An isoleucine sits at the heart of this site on a STAS/SEC14 domain-containing protein from Flammeovirga. With two leucines on the same helix it forms a nonpolar patch, bordered by mostly acidic side chains. The binder set against it is a 79-residue minibinder. All structures and outcomes here come from computational prediction, not measurement, and real binding may differ.

Target sequence: MENSIEISKTELLTTTFWSVYRIEKTYLIIWKDSGRDMDDQSFKKHITSFANLIETDGATYDVKSFVVDTRAYHFVMNLNIQEWHDQEIIPRYLNSGIKKIAFCLSGDLIRDLSIEQTFDESQAQSDQLSTLYFQDLRKALAWAKRVD

Starting binder: SREAEAAAEAARLFREAIAALRFYYGDGENEEAFREAERQLRRSNGVPEGTETVRIAERDLEEVRRFVDRVLRRLRELQ

Structure prediction before any mutation:
């Protein structure tokens, strides 16, 4: 009998700041503990490269959701980044067919609230997108994989 | 003026959030965590770090007030 490795997990991107995997029709983003070194431009570059990935790989594999593990992540989105994200990034997720985004939150008050505020912005509040917050990565994955 | 009053109110709320964070972290019991939270609050809202003065750019007043309200609400819920 095969073990958990039977789940097709494909590594798509890896940098010093994150690893991005595809698991069937869900992406898993794992941020790494390098957050104090990341500046605004590097953050935008990472997010943009993920959006580019969704638009190509996601179209091929019909990816519907993604999970973001922020437990080792230290970057805090300022107001400018939050606005940029809502105006320039969220529409790309929507147009690519993303329906569900799950966060495994860090437990840090300000970082977690910044993420929540980003996803309370107008484009992210589209009725075609569901965003939920979890303390447990396995629960976040289970929810994101569920077809609603 | 209304703009000056709005800026003063936003600054007062921001200082209230800093004070609430200090209390949440035990009022000296977890100074490092408090200092980091204050740093992040300032950075996320474009408020200068390393000074006692709270200055908020006019273009940011509404968004800063929203974030501060969110912080204060969450802290009340955690009590």
């Amino acid at each position: 009998m095969e073990n958990s490795i039977e789940i097709s997990k494909t590594e798509l991107l890896t940098t010093t700041f994150w690893s991005v995997y595809r698991i069937e029709k869900t992406y898993l983003i794992i941020w790494k503990d390098s957050g104090r070194d990341m500046d605004d431009q590097s953050f935008k570059k990472h997010i943009t490269s993920f959006a580019n990935l969704i638009e190509t790989d996601g179209a091929t594999y019909d990816v519907k959701s993604f999970v973001v593990d922020t437990r080792a992540y230290h970057f805090v989105m300022n107001l400018n980044i939050q606005e940029w994200h809502d105006q320039e990034i969220i529409p790309r997720y929507l147009n690519s067919g993303i329906k569900k985004i799950a966060f495994c939150l860090s437990g840090d008050l300000i970082r977690d609230l910044s993420i929540e505020q980003t996803f309370d912005e107008s484009q992210a509040q589209s009725d075609q997108l569901s965003t939920l917050y979890f303390q447990d990565l396995r629960k976040a994955l289970a929810w994101a994989k569920r077809v609603d | 003026s209304r703009e000056a009053e709005a800026a003063a109110e936003a600054a007062r709320l921001f200082r209230e959030a800093i004070a609430a964070l200090r209390f949440y972290y035990g009022d000296g019991e977890n100074e490092e965590a408090f200092r980091e939270a204050e740093r992040q609050l300032r950075r996320s809202n474009g408020v200068p770090e390393g000074t006692e003065t709270v200055r908020i750019a006019e273009r940011d007043l509404e968004e800063v007030r929203r974030f501060v309200d969110r912080v204060l609400r969450r802290l009340r819920e955690l009590q």

That isoleucine is the target's I110, and the leucines are L109 and L113. The binder's third helix lies across them, while its second helix reaches the target's V76 and L79.

The first step is Q40E, in the binder's second helix, where the glutamine rests against the target's V76 and I110. Predicted affinity after the swap stands about level with that of the start, which remains the best design so far. The glutamate keeps both contacts and forms a salt bridge with the target's R111, but it also approaches D108, so attraction and repulsion may cancel.

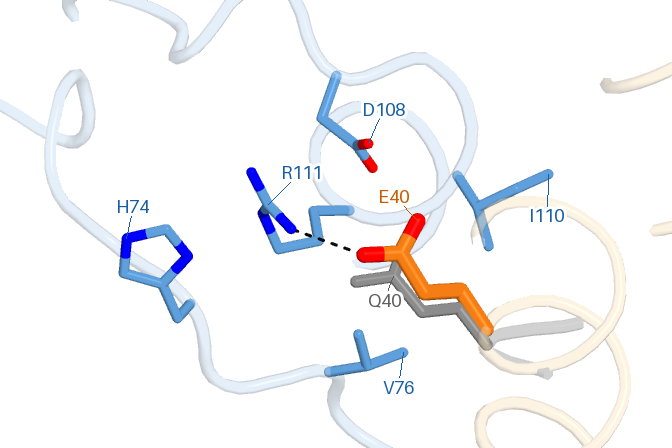
Q40E, with the old side chain in gray, the new one in orange, and target residues including V76, D108, I110 and R111 in blue. The close-ups each come from a single predicted structure, whose polar contacts are dashed; only those that persist from model to model count as bonds in the text.

The next step pairs Q40E with E63R, in the third helix, where the glutamate touches the target's L79 and lies near the like charge of E121. In terms of predicted binding, the pair is an improvement over the start, and both swaps are carried forward. R63 still touches L79 and bridges to the target's E83 and E121, while the binder's E36 joins E40 in pairing with R111. Since Q40E alone changes little, the gain probably comes from turning repulsion into attraction at position 63, perhaps with help from E40.

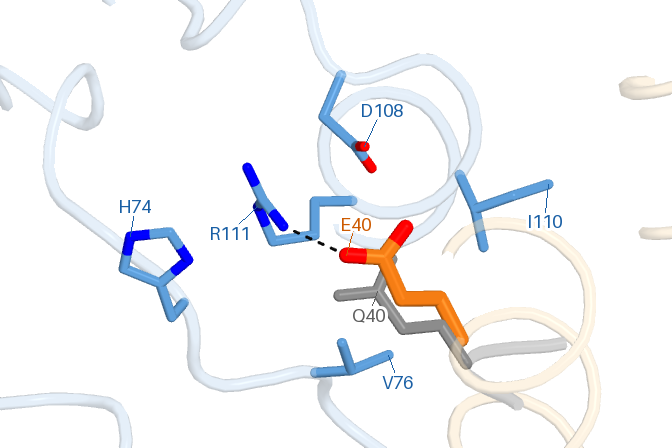
The Q40E half of the pair, beside the target's V76, D108, I110 and R111.

E40F puts an aromatic ring in place of the glutamate that meets the target's V76, I110 and R111. Under this swap, modelled binding is far worse than for the best design so far. The phenylalanine touches the same residues, but R111 loses its salt bridges to binder positions 36 and 40. As uncharged glutamine serves about as well as glutamate, the likelier trouble is a bulky nonpolar ring at a charged edge.

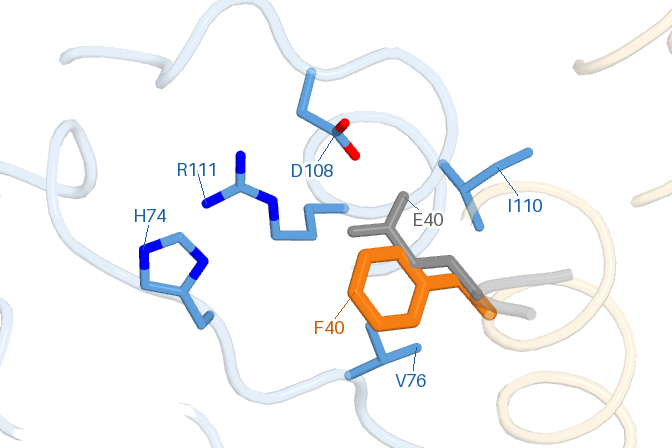
E40F among the target's V76, D108, I110 and R111.

L41W and R66T come together. The binder's L41, in the second helix, grazes the target's I110, and R66, in the third, pairs with E121. Against the target, these swaps make for a far worse predicted binder, with no reliable bound arrangement. Crowding by the tryptophan, loss of the salt bridge, or both could be responsible.

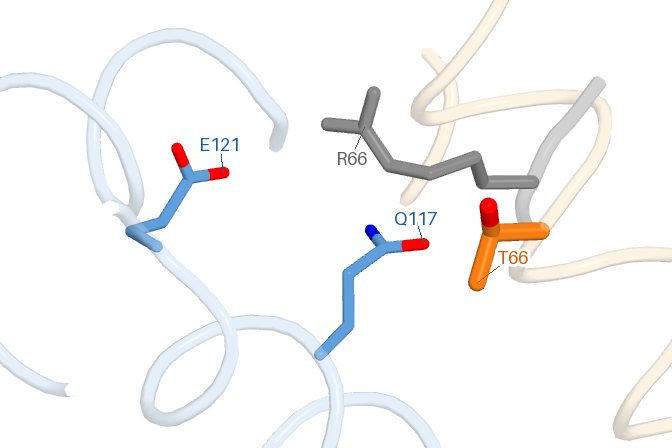
R66T with the target's Q117 and E121.

A37M lengthens a small second-helix residue that only brushes the target's I110. Computed affinity after the swap falls far below that of the best design so far. The binder cannot be placed with confidence, perhaps because a space that suits a methyl group has no room for methionine.

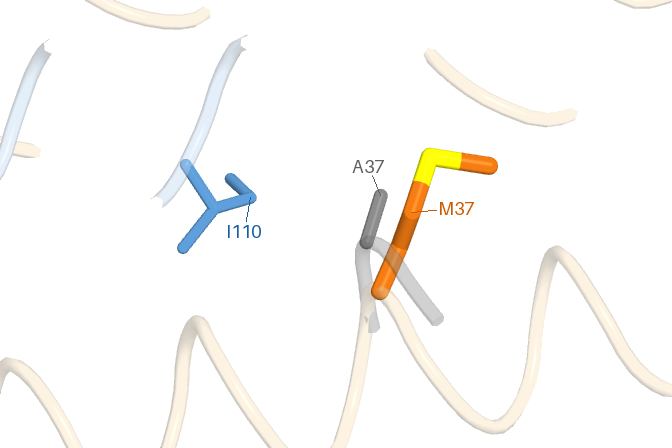
A37M next to the target's I110.

R59M replaces a third-helix arginine that forms a salt bridge with the target's E83. For expected binding, it is a setback from the best design so far. The methionine makes only glancing contact with the target's L79, and the binder's D60 no longer rests on that leucine. These contacts do not settle whether the cost lies in removing arginine or in adding methionine.

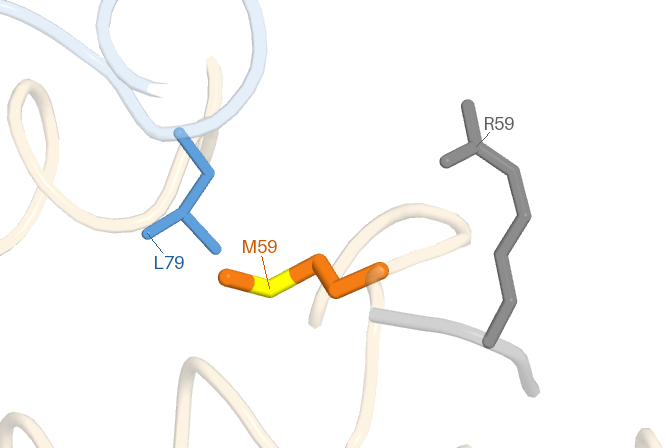
R59M near the target's L79, with the old binder laid onto the new pose.

F67S and V71L alter the middle of the third helix. F67 spreads over the target's I110, L113, S114 and Q117, with a backbone hydrogen bond to Q117, and V71 leans on L113. With both swaps, binding is predicted to be worse. The serine offers only a hydrogen bond to Q117, while the leucine reaches L109 as well as L113. Elsewhere, the binder's E36 loses its bridge to R111, D60 its contact with L79, and R70 its hydrogen bond to Q117. Loss of the ring's broad cover is a plausible cause, though the two swaps are not separated.

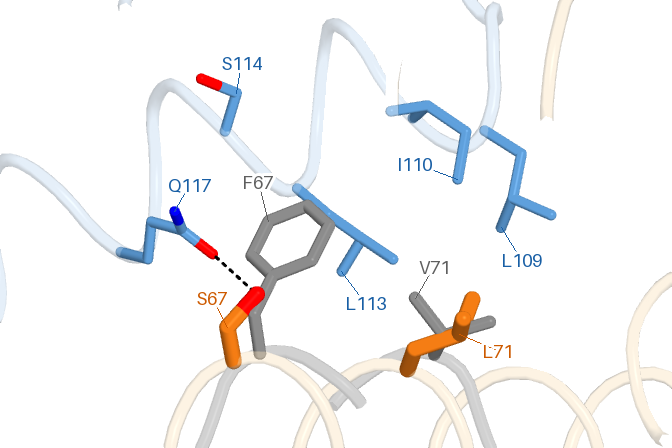
F67S and V71L facing the target's L109, I110, L113, S114 and Q117.

V71Q changes only the valine that leans on the target's L113. The swap makes for a far worse binder in the prediction, and no dependable pose emerges. A polar amide is probably ill suited to a leucine surface, where it would give up water without finding hydrogen-bond partners.

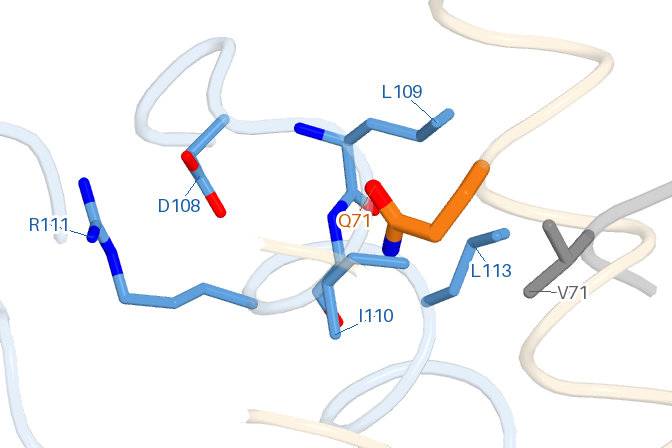
V71Q laid onto the earlier design's pose, near the target's L109, I110 and L113.

One turn along the same helix, R74W replaces an arginine that lies against the target's L109 and L113 and pairs with E116. Predicted affinity after this swap stands far below that of the best design so far. The complex is too uncertain for contacts to be read. Arginine seems to suit this boundary by offering a hydrocarbon stem to the leucines and a charged tip to the glutamate, a combination tryptophan lacks.

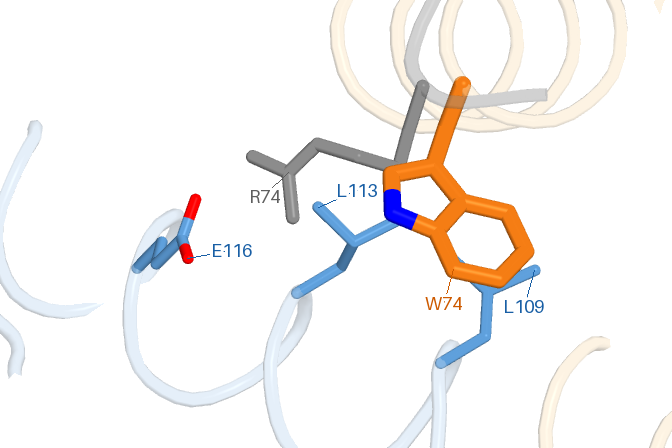
R74W with the target's L109, L113 and E116.

F67L puts a smaller nonpolar side chain in place of the ring covering the target's I110, L113, S114 and Q117. In terms of modelled binding, this is a large loss relative to the best design so far, and the binder finds no convincing position. Both replacements of F67 suggest that its broad, flat shape matters. The contacts do not explain why leucine fares worse than serine accompanied by V71L.

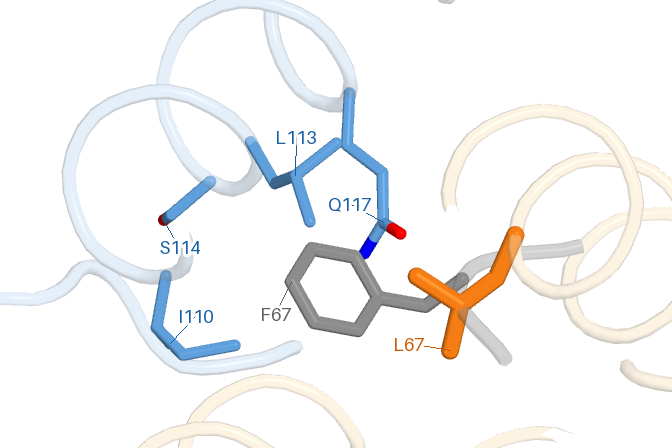
F67L over the target's I110, L113, S114 and Q117.

L21W enlarges a first-helix leucine that, in the best design so far, just reaches the target's L109. Under this swap, expected binding is far worse, with no trustworthy pose. Because the leucine has so little contact with the target, the tryptophan may act by disturbing the packing of the binder's own helices.

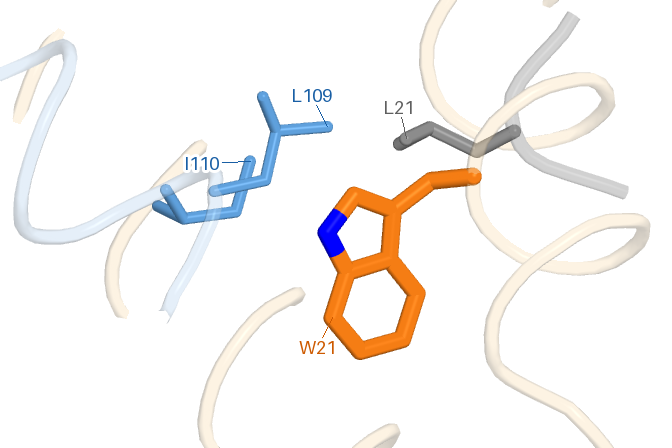
L21W near the target's L109 and I110.

E40D and L78G shorten two binder side chains. E40 touches the target's V76 and I110 and pairs with R111, while L78, at the end of the third helix, skims L109. Together they make for a worse computed binder. The aspartate stays on V76 and I110 and near D108, but loses R111, and the glycine has no steady contact. The binder's R43 gains bonds to the target's own D40 and the V76 backbone, whereas R63 loses its packing against E83 and R70 its hydrogen bond to Q117. Aspartate may be too short, or glycine may fray the helix.

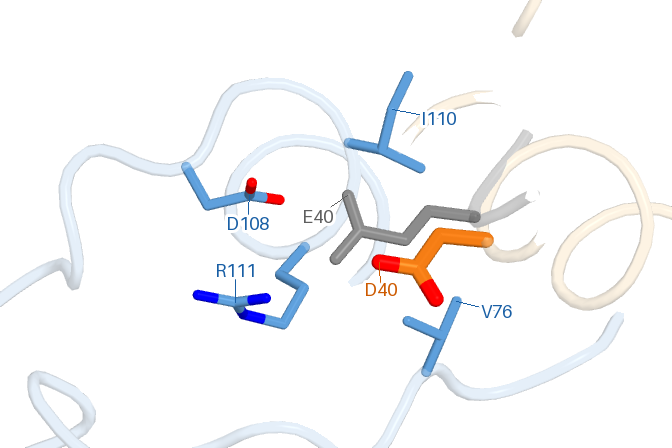
E40D beside the target's V76, D108, I110 and R111.

L75F exchanges a third-helix leucine that sits on the target's L109. Affinity after the swap is predicted to lie far below that of the best design so far. The phenylalanine still meets L109, but the binder's R63 no longer presses against E83, and R70 loses its hydrogen bond to Q117. The larger ring may shift the helix, although these modest changes hardly explain so large a drop.

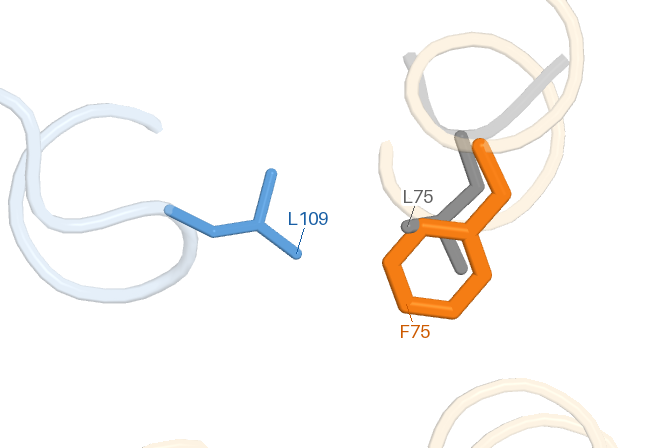
L75F against the target's L109.

S44V changes a second-helix serine whose backbone forms a hydrogen bond with the backbone of the target's L79. In terms of expected binding, it improves on the best design so far and is carried forward. The valine keeps that bond and adds side-chain packing against L79, while the binder's E40 ceases to press on R111 and D60 on L79. A nonpolar contact beside an existing hydrogen bond probably outweighs those losses.

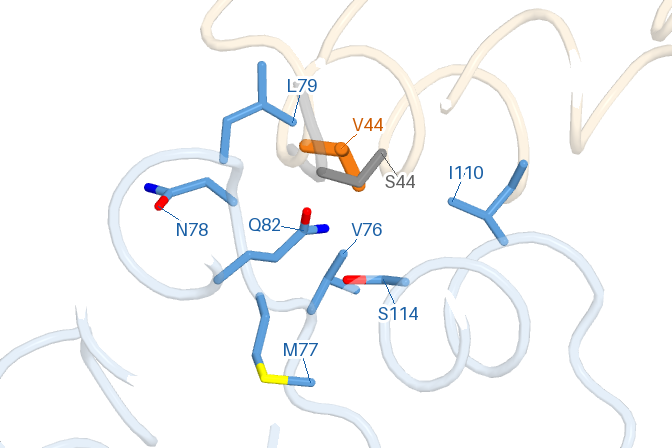
S44V with nearby target residues, including V76, M77, N78 and L79.

Next door, N45L replaces an asparagine that lightly touches the target's L79. Under this swap, computed binding is better, and it too is kept. The leucine's contact with L79 is still marginal, so the contacts do not explain the gain. Leucine favors a helix more than asparagine does and may steady this stretch of the binder.

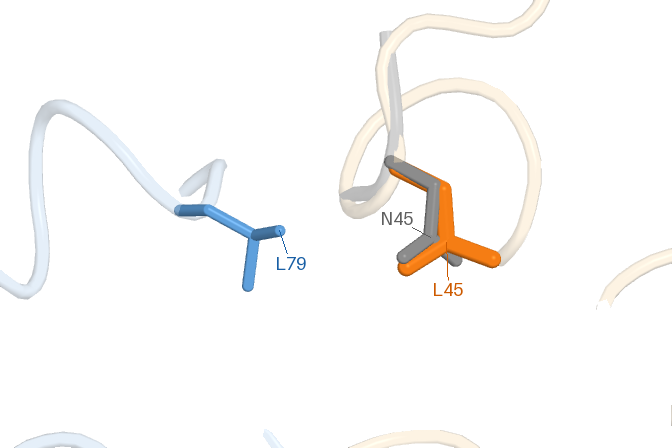
N45L near the target's L79.

A4G and R59A combine a first-helix position that has no steady target contact with the arginine that pairs with the target's E83. Against the target, they make for an essentially unchanged predicted binder, and neither is kept. Neither new residue holds a contact. The salt bridge from position 59 thus looks dispensable in this setting, and the cost of R59M may reflect methionine itself or the earlier design in which it sits.

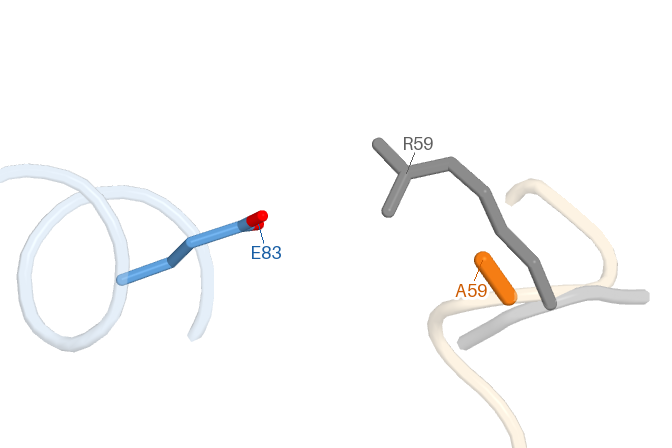
R59A with the target's E83.

The best design overall carries Q40E, S44V, N45L and E63R. It is predicted to bind far better than the start, through a confidently modelled interface.

Final binder: SREAEAAAEAARLFREAIAALRFYYGDGENEEAFREAERELRRVLGVPEGTETVRIAERDLERVRRFVDRVLRRLRELQ

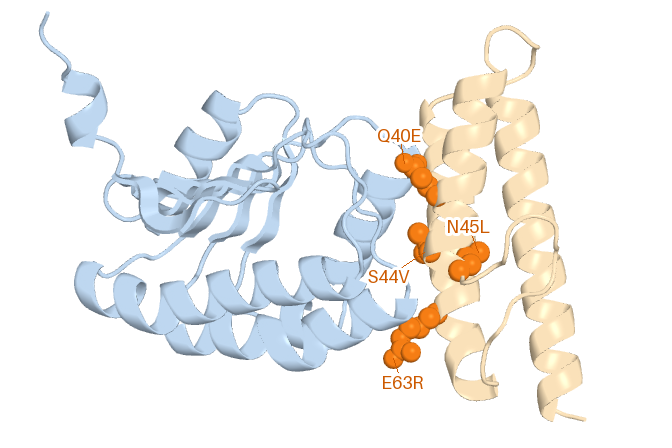
The whole final complex, with the target in pale blue, the binder in pale orange, and the side chains that differ from the start as orange spheres.

The predictions favor a binder that covers the target's L109, I110 and L113 with closely fitted nonpolar side chains: phenylalanine at 67, valine at 71 and leucine at 75. Around them, they favor arginines facing the acidic border, with the binder's R63 meeting E83, R66 meeting E121, R70 meeting D120 and R74 meeting E116. R59 appears less important. On the second helix, position 40 suits glutamate or glutamine, position 44 a valine that lies against the target's L79 while keeping the backbone hydrogen bond, and position 45 a leucine.

The predictions disfavor an acid at binder position 63, a polar side chain at 71, removal of the ring at 67, methionine at 59, and added bulk at 21, 37, 40, 74 or 75. Even where a binder residue scarcely reaches this target, there may be no room for a larger one.